Client: The target is a TetR/AcrR family transcriptional regulator from Atopobiaceae: MNRTIISAQALRLFQERGYENVTVQDICDACEITKPTFYRYVPSKEELVLEVYDDITIRLSQRLLAVAGSGNYWEQLVTCFDTLYQESSKLGAGLFSQAMIANLQEDRHTFDMRPYLTEVAVDIIRRAQEAGQVRNLAPAERLYEAASHMFSGYELLWCIRRGATSWREDLLASLEAIFEVPEEWRVR

The starting minibinder is: SAENRRIADRLERLIPDLPEDMQFIVRNVARLARRAPPGFSEERLSDLADFIEAEARKARARQ

Computed backbone of the complex, before any changes:
């Protein structure tokens, strides 16, 4: 038994029954563990919602490898942000809002930049700058930070509007503006 | 975990055979495998390693 297995079972129950209708005991029963064993792996029910992102780097790597070899580094960077967008969409505004509320009440570092994703994205930005695909020559780390904060702004508004807004196209346009991308390298 | 370290070792051996724009991606996957807690998405990581290995074989066959 490990934390990932507990998280998968809990997420299934949350999606089937709604977050507020699933107790720690329900999760323990599904995992065939005791409450003391549960708390040895996770501090709280809320922490399980926050762990959905542990696999995002694997999924991102698969997607990046599918577009590699074209020489279009801007497309690779868009793939990074689209992967994050798709994962938020799959979780849904309801559960995503609970993650935000939990972090506003006590910082659980859910929204800290992930080292592995950051390393890949910054390297892609540098390659895009060298190739003339990103004309903004500010330090790549600063560009990634700015883009990540802007992305979080879109997510926040999406949550506030309870998932009723479509923001992918606006996100792409904002990314193009921040990075100053020549039209011939832009992707739809 | 021992399985994750074996996956990381596999991936690191493949990196020289990959196109440049795949090498840094695979290097980051290998780092993830080494640092992942026990049980962290090992099935998906193994599947990704199998995919990367197939791409490496394709690259070698073109030499």
């Amino acid at each position: 038994m490990n934390r990932t297995i507990i998280s998968a079972q809990a997420l299934r129950l949350f999606q089937e029954r709604g977050y507020e209708n699933v107790t720690v005991q329900d999760i323990c029963d599904a995992c065939e563990i005791t409450k003391p064993t549960f708390y040895r792996y996770v501090p709280s029910k809320e922490e399980l919602v926050l762990e959905v992102y542990d696999d995002i780097t694997i999924r991102l790597s698969q997607r990046l490898l599918a577009v590699a070899g074209s020489g279009n580094y801007w497309e690779q960077l868009v793939t990074c942000f689209d992967t994050l967008y798709q994962e938020s969409s799959k979780l849904g505004a309801g559960l995503f809002s609970q993650a935000m509320i939990a972090n506003l009440q006590e910082d659980r570092h859910t929204f800290d930049m992930r080292p592995y994703l950051t390393e890949v994205a910054v390297d892609i930005i540098r390659r895009a700058q060298e190739a003339g695909q990103v004309r903004n020559l500010a330090p790549a780390e600063r560009l990634y930070e700015a883009a990540s904060h802007m992305f979080s702004g879109y997510e926040l508004l999406w949550c506030i509007r309870r998932g009723a807004t479509s923001w992918r196209e606006d996100l792409l346009a904002s990314l193009e503006a921040i990075f100053e991308v020549p039209e011939e390298w832009r992707v739809r | 975990s021992a399985e994750n370290r074996r996956i990381a070792d596999r991936l690191e051996r493949l990196i020289p055979d990959l196109p440049e724009d795949m090498q840094f991606i695979v290097r980051n996957v290998a780092r993830l495998a080494r640092r992942a807690p026990p049980g962290f998405s090992e099935e998906r990581l193994s599947d990704l390693a199998d995919f990367i290995e197939a791409e490496a074989r394709k690259a070698r066959a073109r030499q």

Consultant: Every structure here, and every gain, loss or tie, is computed rather than measured.

Client: Does the first trial, R35Q, affect binding?

Consultant: Not appreciably, by prediction, so Arg35 stays. This binder residue in helix 2 only grazes target Tyr116, and glutamine makes no lasting contact, so little seems to be at stake.

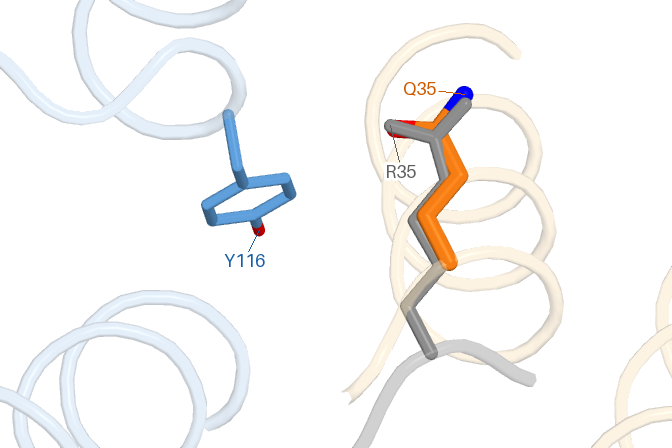
R35Q near target Tyr116, with the old side chain gray, the new one orange and target residues blue. Throughout, dashed lines are the polar contacts of just the one model drawn; the description keeps to bonds found in a majority of the models.

Client: In which direction does L48I push binding?

Consultant: Downward, in the model. Leucine and isoleucine at this helix 3 position both rest against target Ile58 and Gln62, so contacts don't explain it. Branching next to the backbone may suit the helix less well.

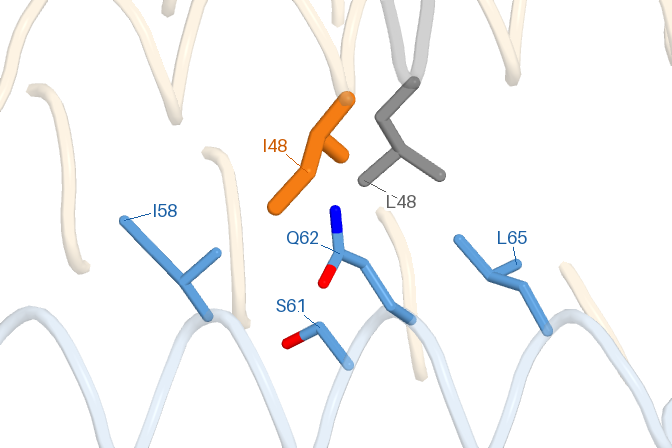
L48I with target Ile58, Ser61, Gln62 and Leu65.

Client: Should F24M/I25F bind worse than the running best?

Consultant: Yes, it is predicted to. In helix 2, Phe24 lies against target Asp123, Ile124 and Arg127, and Ile25 against Ser61, Leu64 and Leu65. The variant cannot be placed reliably, and neither mutation can be blamed alone.

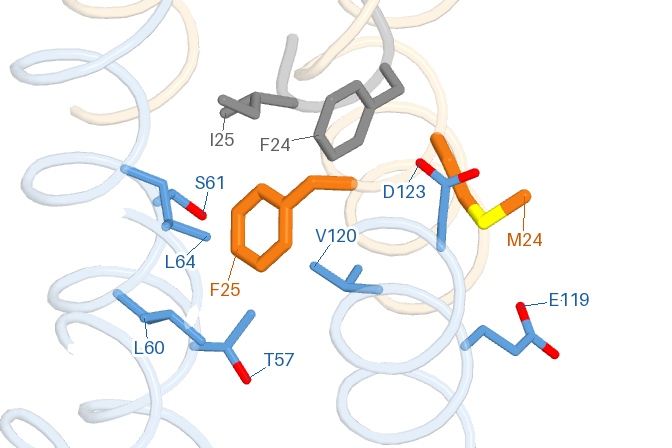
F24M/I25F with target Ser61, Leu64, Val120 and Asp123.

Client: Tell me whether F24Y/L32Y affects binding.

Consultant: It seems to: predicted binding improves, and both mutations carry forward. Tyr24 stays against target Ile124 and Arg127 and adds a hydrogen bond to Gln76. Tyr32, also in helix 2, keeps leucine's contacts with target Thr57 and Tyr116, while binder Val29 now reaches Tyr116. The hydrogen bond may help, but its effect isn't isolated.

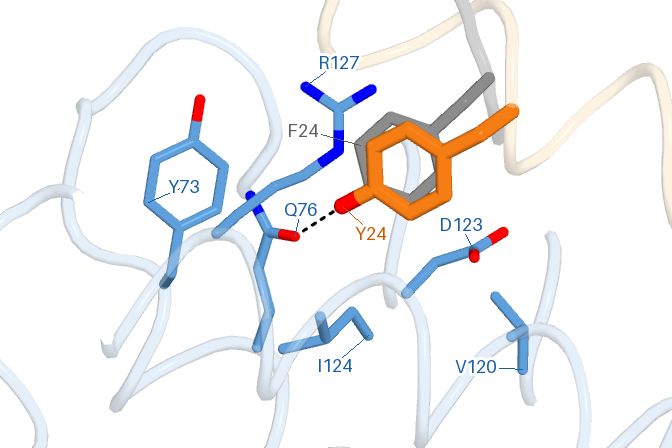
F24Y with target Gln76, Ile124 and Arg127.

Client: Which way does M22K/F40L move binding?

Consultant: Upward, by prediction, making this the running best. In helix 2, Lys22 keeps methionine's contact with target Leu65, hydrogen-bonds to its backbone and reaches Ala68. Lysine can offer both a nonpolar stem and a polar tip. In the loop, Leu40 touches target Arg3 and Glu51, as phenylalanine does. Either mutation could contribute.

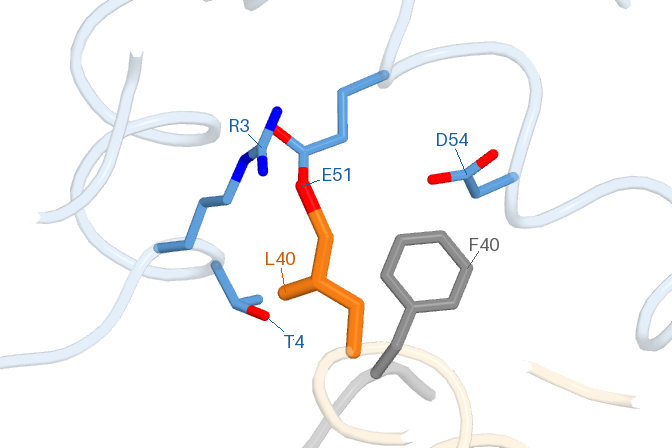
F40L with target Arg3 and Glu51.

Client: Would V29E bind worse than that design?

Consultant: Yes, it is expected to be far worse. Val29 in helix 2 nestles against target Tyr116. Glutamate keeps that contact and hydrogen-bonds to Tyr116 and Ser61, but these bonds probably cannot repay the cost of partly burying a charge.

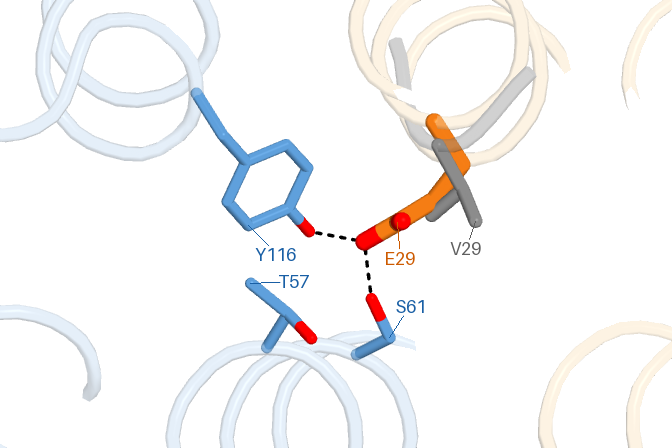
V29E with target Ser61 and Tyr116.

Client: Does R44K make a difference?

Consultant: It doesn't appear to in the predictions, so Arg44 remains in helix 3. Both side chains lie along target Asp55 and Ile58 and form a salt bridge with Asp55, suggesting that either long, positive residue serves.

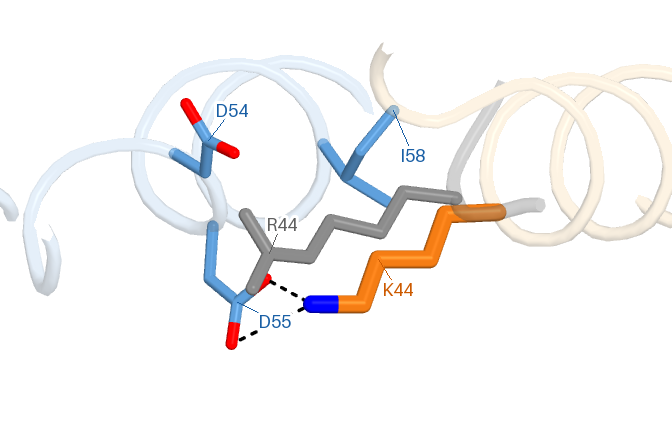
R44K with target Asp55 and Ile58.

Client: Where does Y24W/R44Y take binding?

Consultant: Sharply downward, in the model. Trp24 still meets target Asp123, Ile124 and Arg127 but lacks the hydrogen bond to Gln76. Tyr44 touches target Asp54, Asp55 and Ile58 without the salt bridge. Either loss could matter.

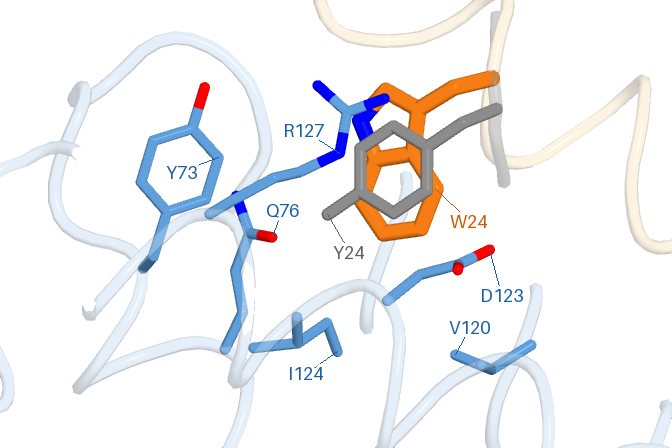
Y24W with target Gln76, Asp123, Ile124 and Arg127.

Client: Should we expect weaker binding from V29Y?

Consultant: Yes, the prediction is much weaker. The ring leaves target Tyr116 for Thr57 and Ile58, and binder Tyr24 trades target Asp123 for Tyr73. Together with the glutamate result, this suggests position 29 suits something small and nonpolar.

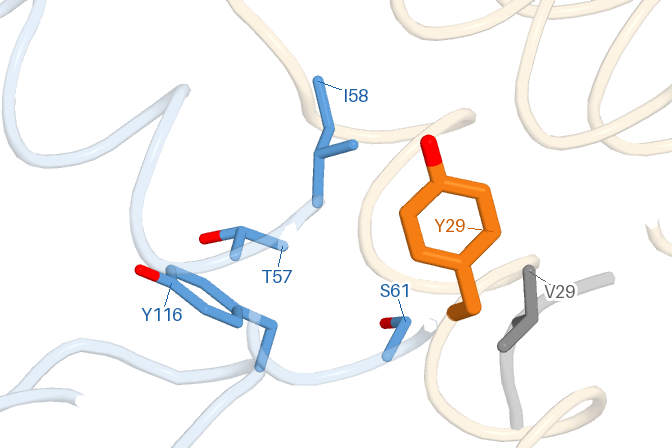
V29Y with target Thr57, Ile58 and Tyr116.

Client: Tell me whether Y24W/R44M changes binding.

Consultant: It seems to: modelled binding weakens. Trp24 gains target Val120 but again misses the bond to Gln76, while Met44 keeps only target Ile58. Nonpolar contact apparently doesn't replace the polar links, though the two effects can't be separated.

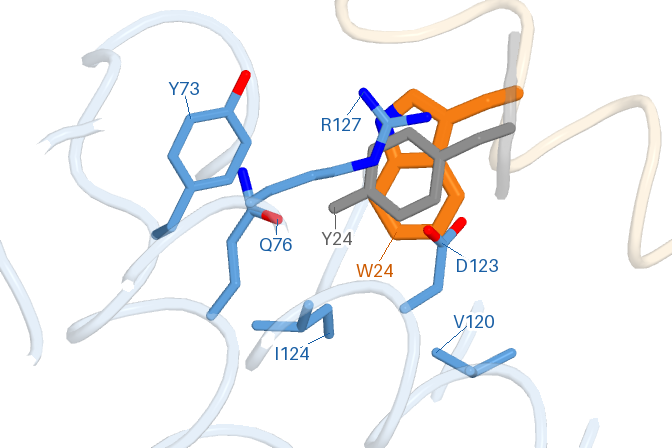
Y24W with target Gln76, Val120 and Ile124.

Client: In which direction does L45I/I52F push it?

Consultant: Far downward, by prediction. In helix 3, Leu45 brushes target Ile58, whereas Ile45 has no stable contact. Phe52 sits against target Leu65, like isoleucine, and binder Arg44 gains a salt bridge to target Glu51. These changes hardly explain so large a drop.

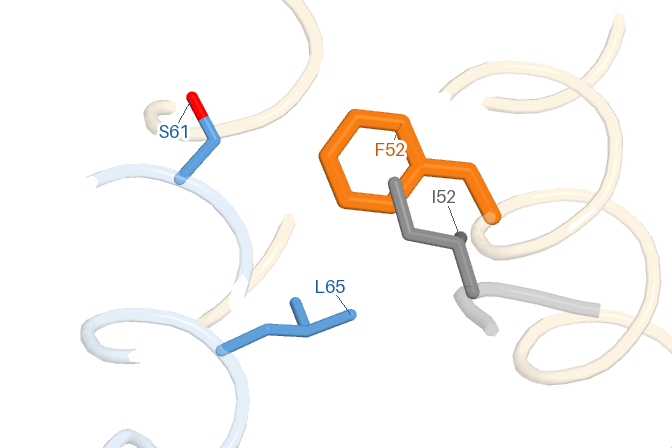
I52F with target Ser61 and Leu65.

Client: Should R13G/R44Y fall below the running best?

Consultant: Yes, its predicted binding is weaker. Position 13 in helix 1 makes no steady contact with either residue, though glycine may loosen the helix. Tyr44 hydrogen-bonds to target Glu51 and touches Asp54, Asp55 and Ile58, but gives up the salt bridge. Either mutation may be responsible.

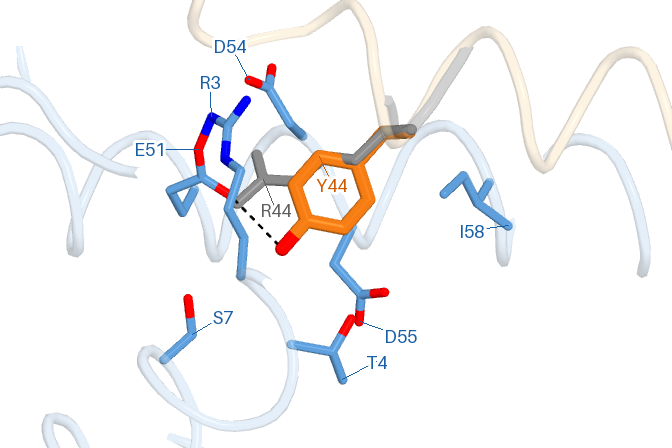
R44Y with target Glu51, Asp54, Asp55 and Ile58, the old binder laid onto the new pose.

Client: Does I52M affect binding?

Consultant: It seems to: computed binding weakens. Both residues touch target Leu65, so the contacts give no reason. Compact isoleucine may simply fit better than a longer side chain.

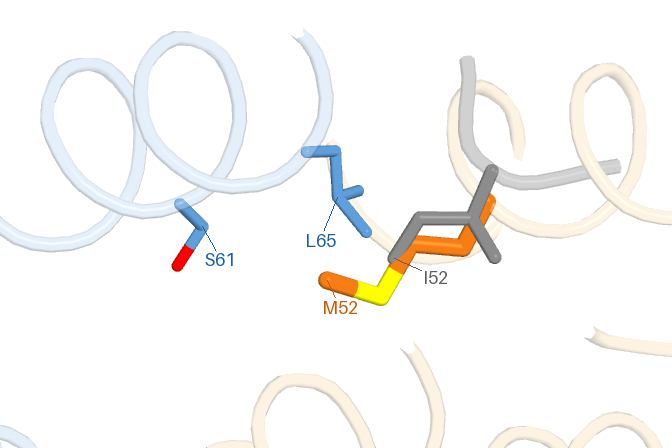
I52M with target Ser61 and Leu65.

Client: Which way does V29E/R44E send it?

Consultant: Steeply downward, in the model. Glu29 hydrogen-bonds to target Ser61 but loses Tyr116. Glu44 keeps target Ile58 but loses the salt bridge, and might repel Asp55. V29E alone already causes a large drop, so the share of R44E is unclear.

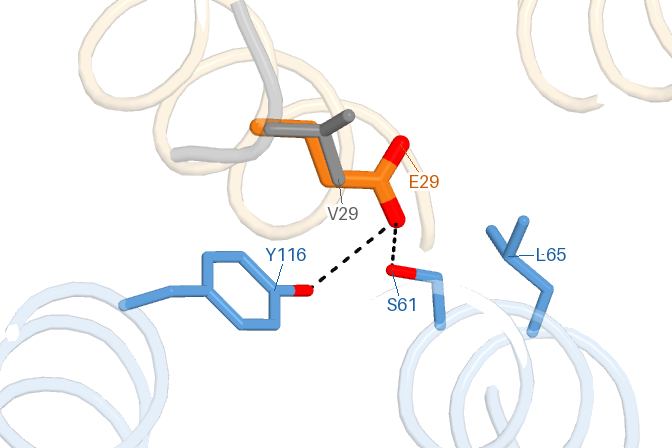
V29E with target Ser61, Leu65 and Tyr116.

Client: Would L48V/I52F bind worse than the running best?

Consultant: Yes, far worse, by prediction. Position 48 keeps target Ile58 but exchanges Ser61 for Thr57, while Phe52 adds Ser61 to Leu65. Binder Asp21 loses its hydrogen bond to the backbone of target Gly69, and Tyr24 loses target Asp123 and Ile124. Reshaping helix 3 may therefore unseat helix 2.

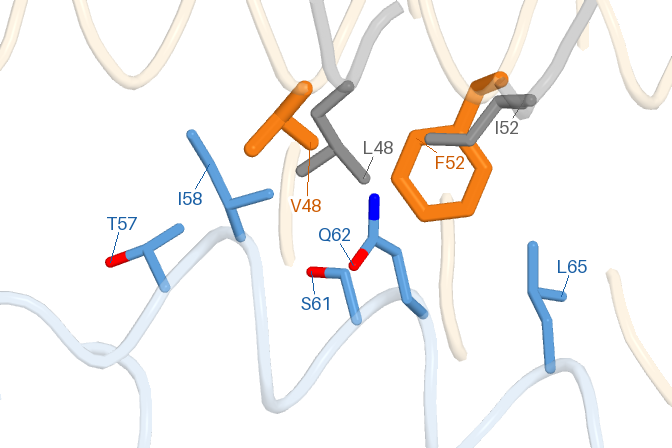
L48V/I52F with target Thr57, Ile58, Ser61 and Leu65.

Client: Tell me whether Y32T affects binding.

Consultant: It seems to: predicted binding improves, and Thr32 is kept. It touches target Thr57 and Tyr116 just as tyrosine does, so the contacts don't account for the gain. The ring is evidently dispensable, and a smaller residue may settle more easily.

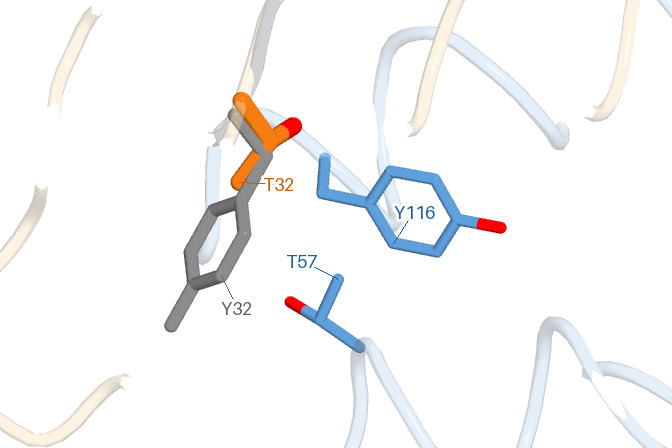
Y32T with target Thr57 and Tyr116.

Client: In which direction does N28H/F51E push binding?

Consultant: Upward, in the model, and both mutations are kept. In helix 2, His28 preserves asparagine's contacts with target Tyr116, Glu119 and Val120 and its hydrogen bond to Asp123. In helix 3, Phe51 only skims target Leu65, whereas Glu51 hydrogen-bonds to target Gln62. Binder Arg44 loses its packing against target Asp55. A polar residue may suit position 51 better, but neither mutation is isolated.

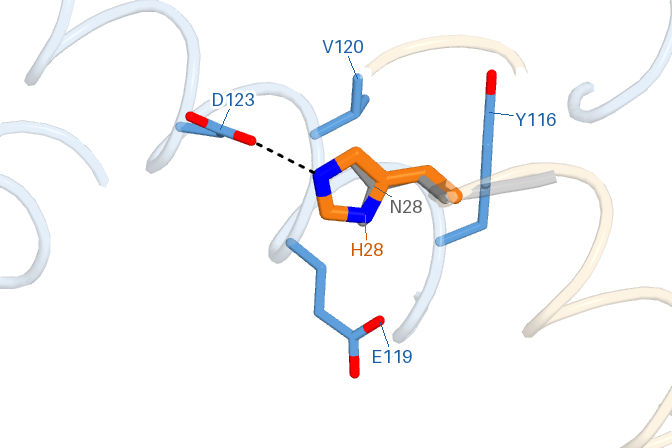
N28H with target Tyr116, Glu119, Val120 and Asp123.

Client: Which design is best overall?

Consultant: The one carrying M22K/F24Y/N28H/L32T/F40L/F51E, which has a confidently modelled interface and is predicted to bind far better than the start: SAENRRIADRLERLIPDLPEDKQYIVRHVARTARRAPPGLSEERLSDLADEIEAEARKARARQ

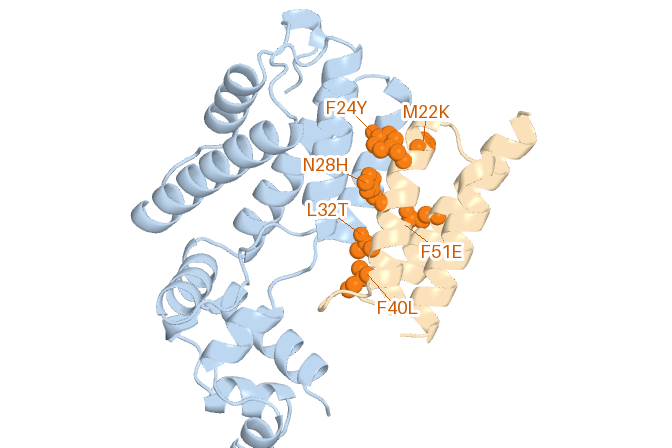
The final complex, with the target pale blue, the binder pale orange and side chains that differ from the start as orange spheres.

Client: What does this target want from a binder?

Consultant: The predictions favor a nonpolar core with polar links around it. Binder Ile25 and Ile52 cover target Leu65, with Lys22 alongside, while Leu40, Arg44, Leu45 and Leu48 gather around target Ile58. Target Tyr116 is best met by small residues, Val29 and Thr32.

Around that core, the favored design has hydrogen bonds from binder Tyr24 to target Gln76, His28 to Asp123 and Glu51 to Gln62, plus salt bridges from binder Arg31 and Arg35 to target Glu119. Arginine or lysine suits position 44, although its salt bridge to target Asp55 is absent from the final model.

The predictions disfavor glutamate or tyrosine at binder position 29, isoleucine at 48 and methionine at 52. Trp24, Phe52 and uncharged or acidic residues at 44 also fare poorly, though only in combinations. Extra hydrogen bonds do not appear to make up for a side chain that fits its site badly.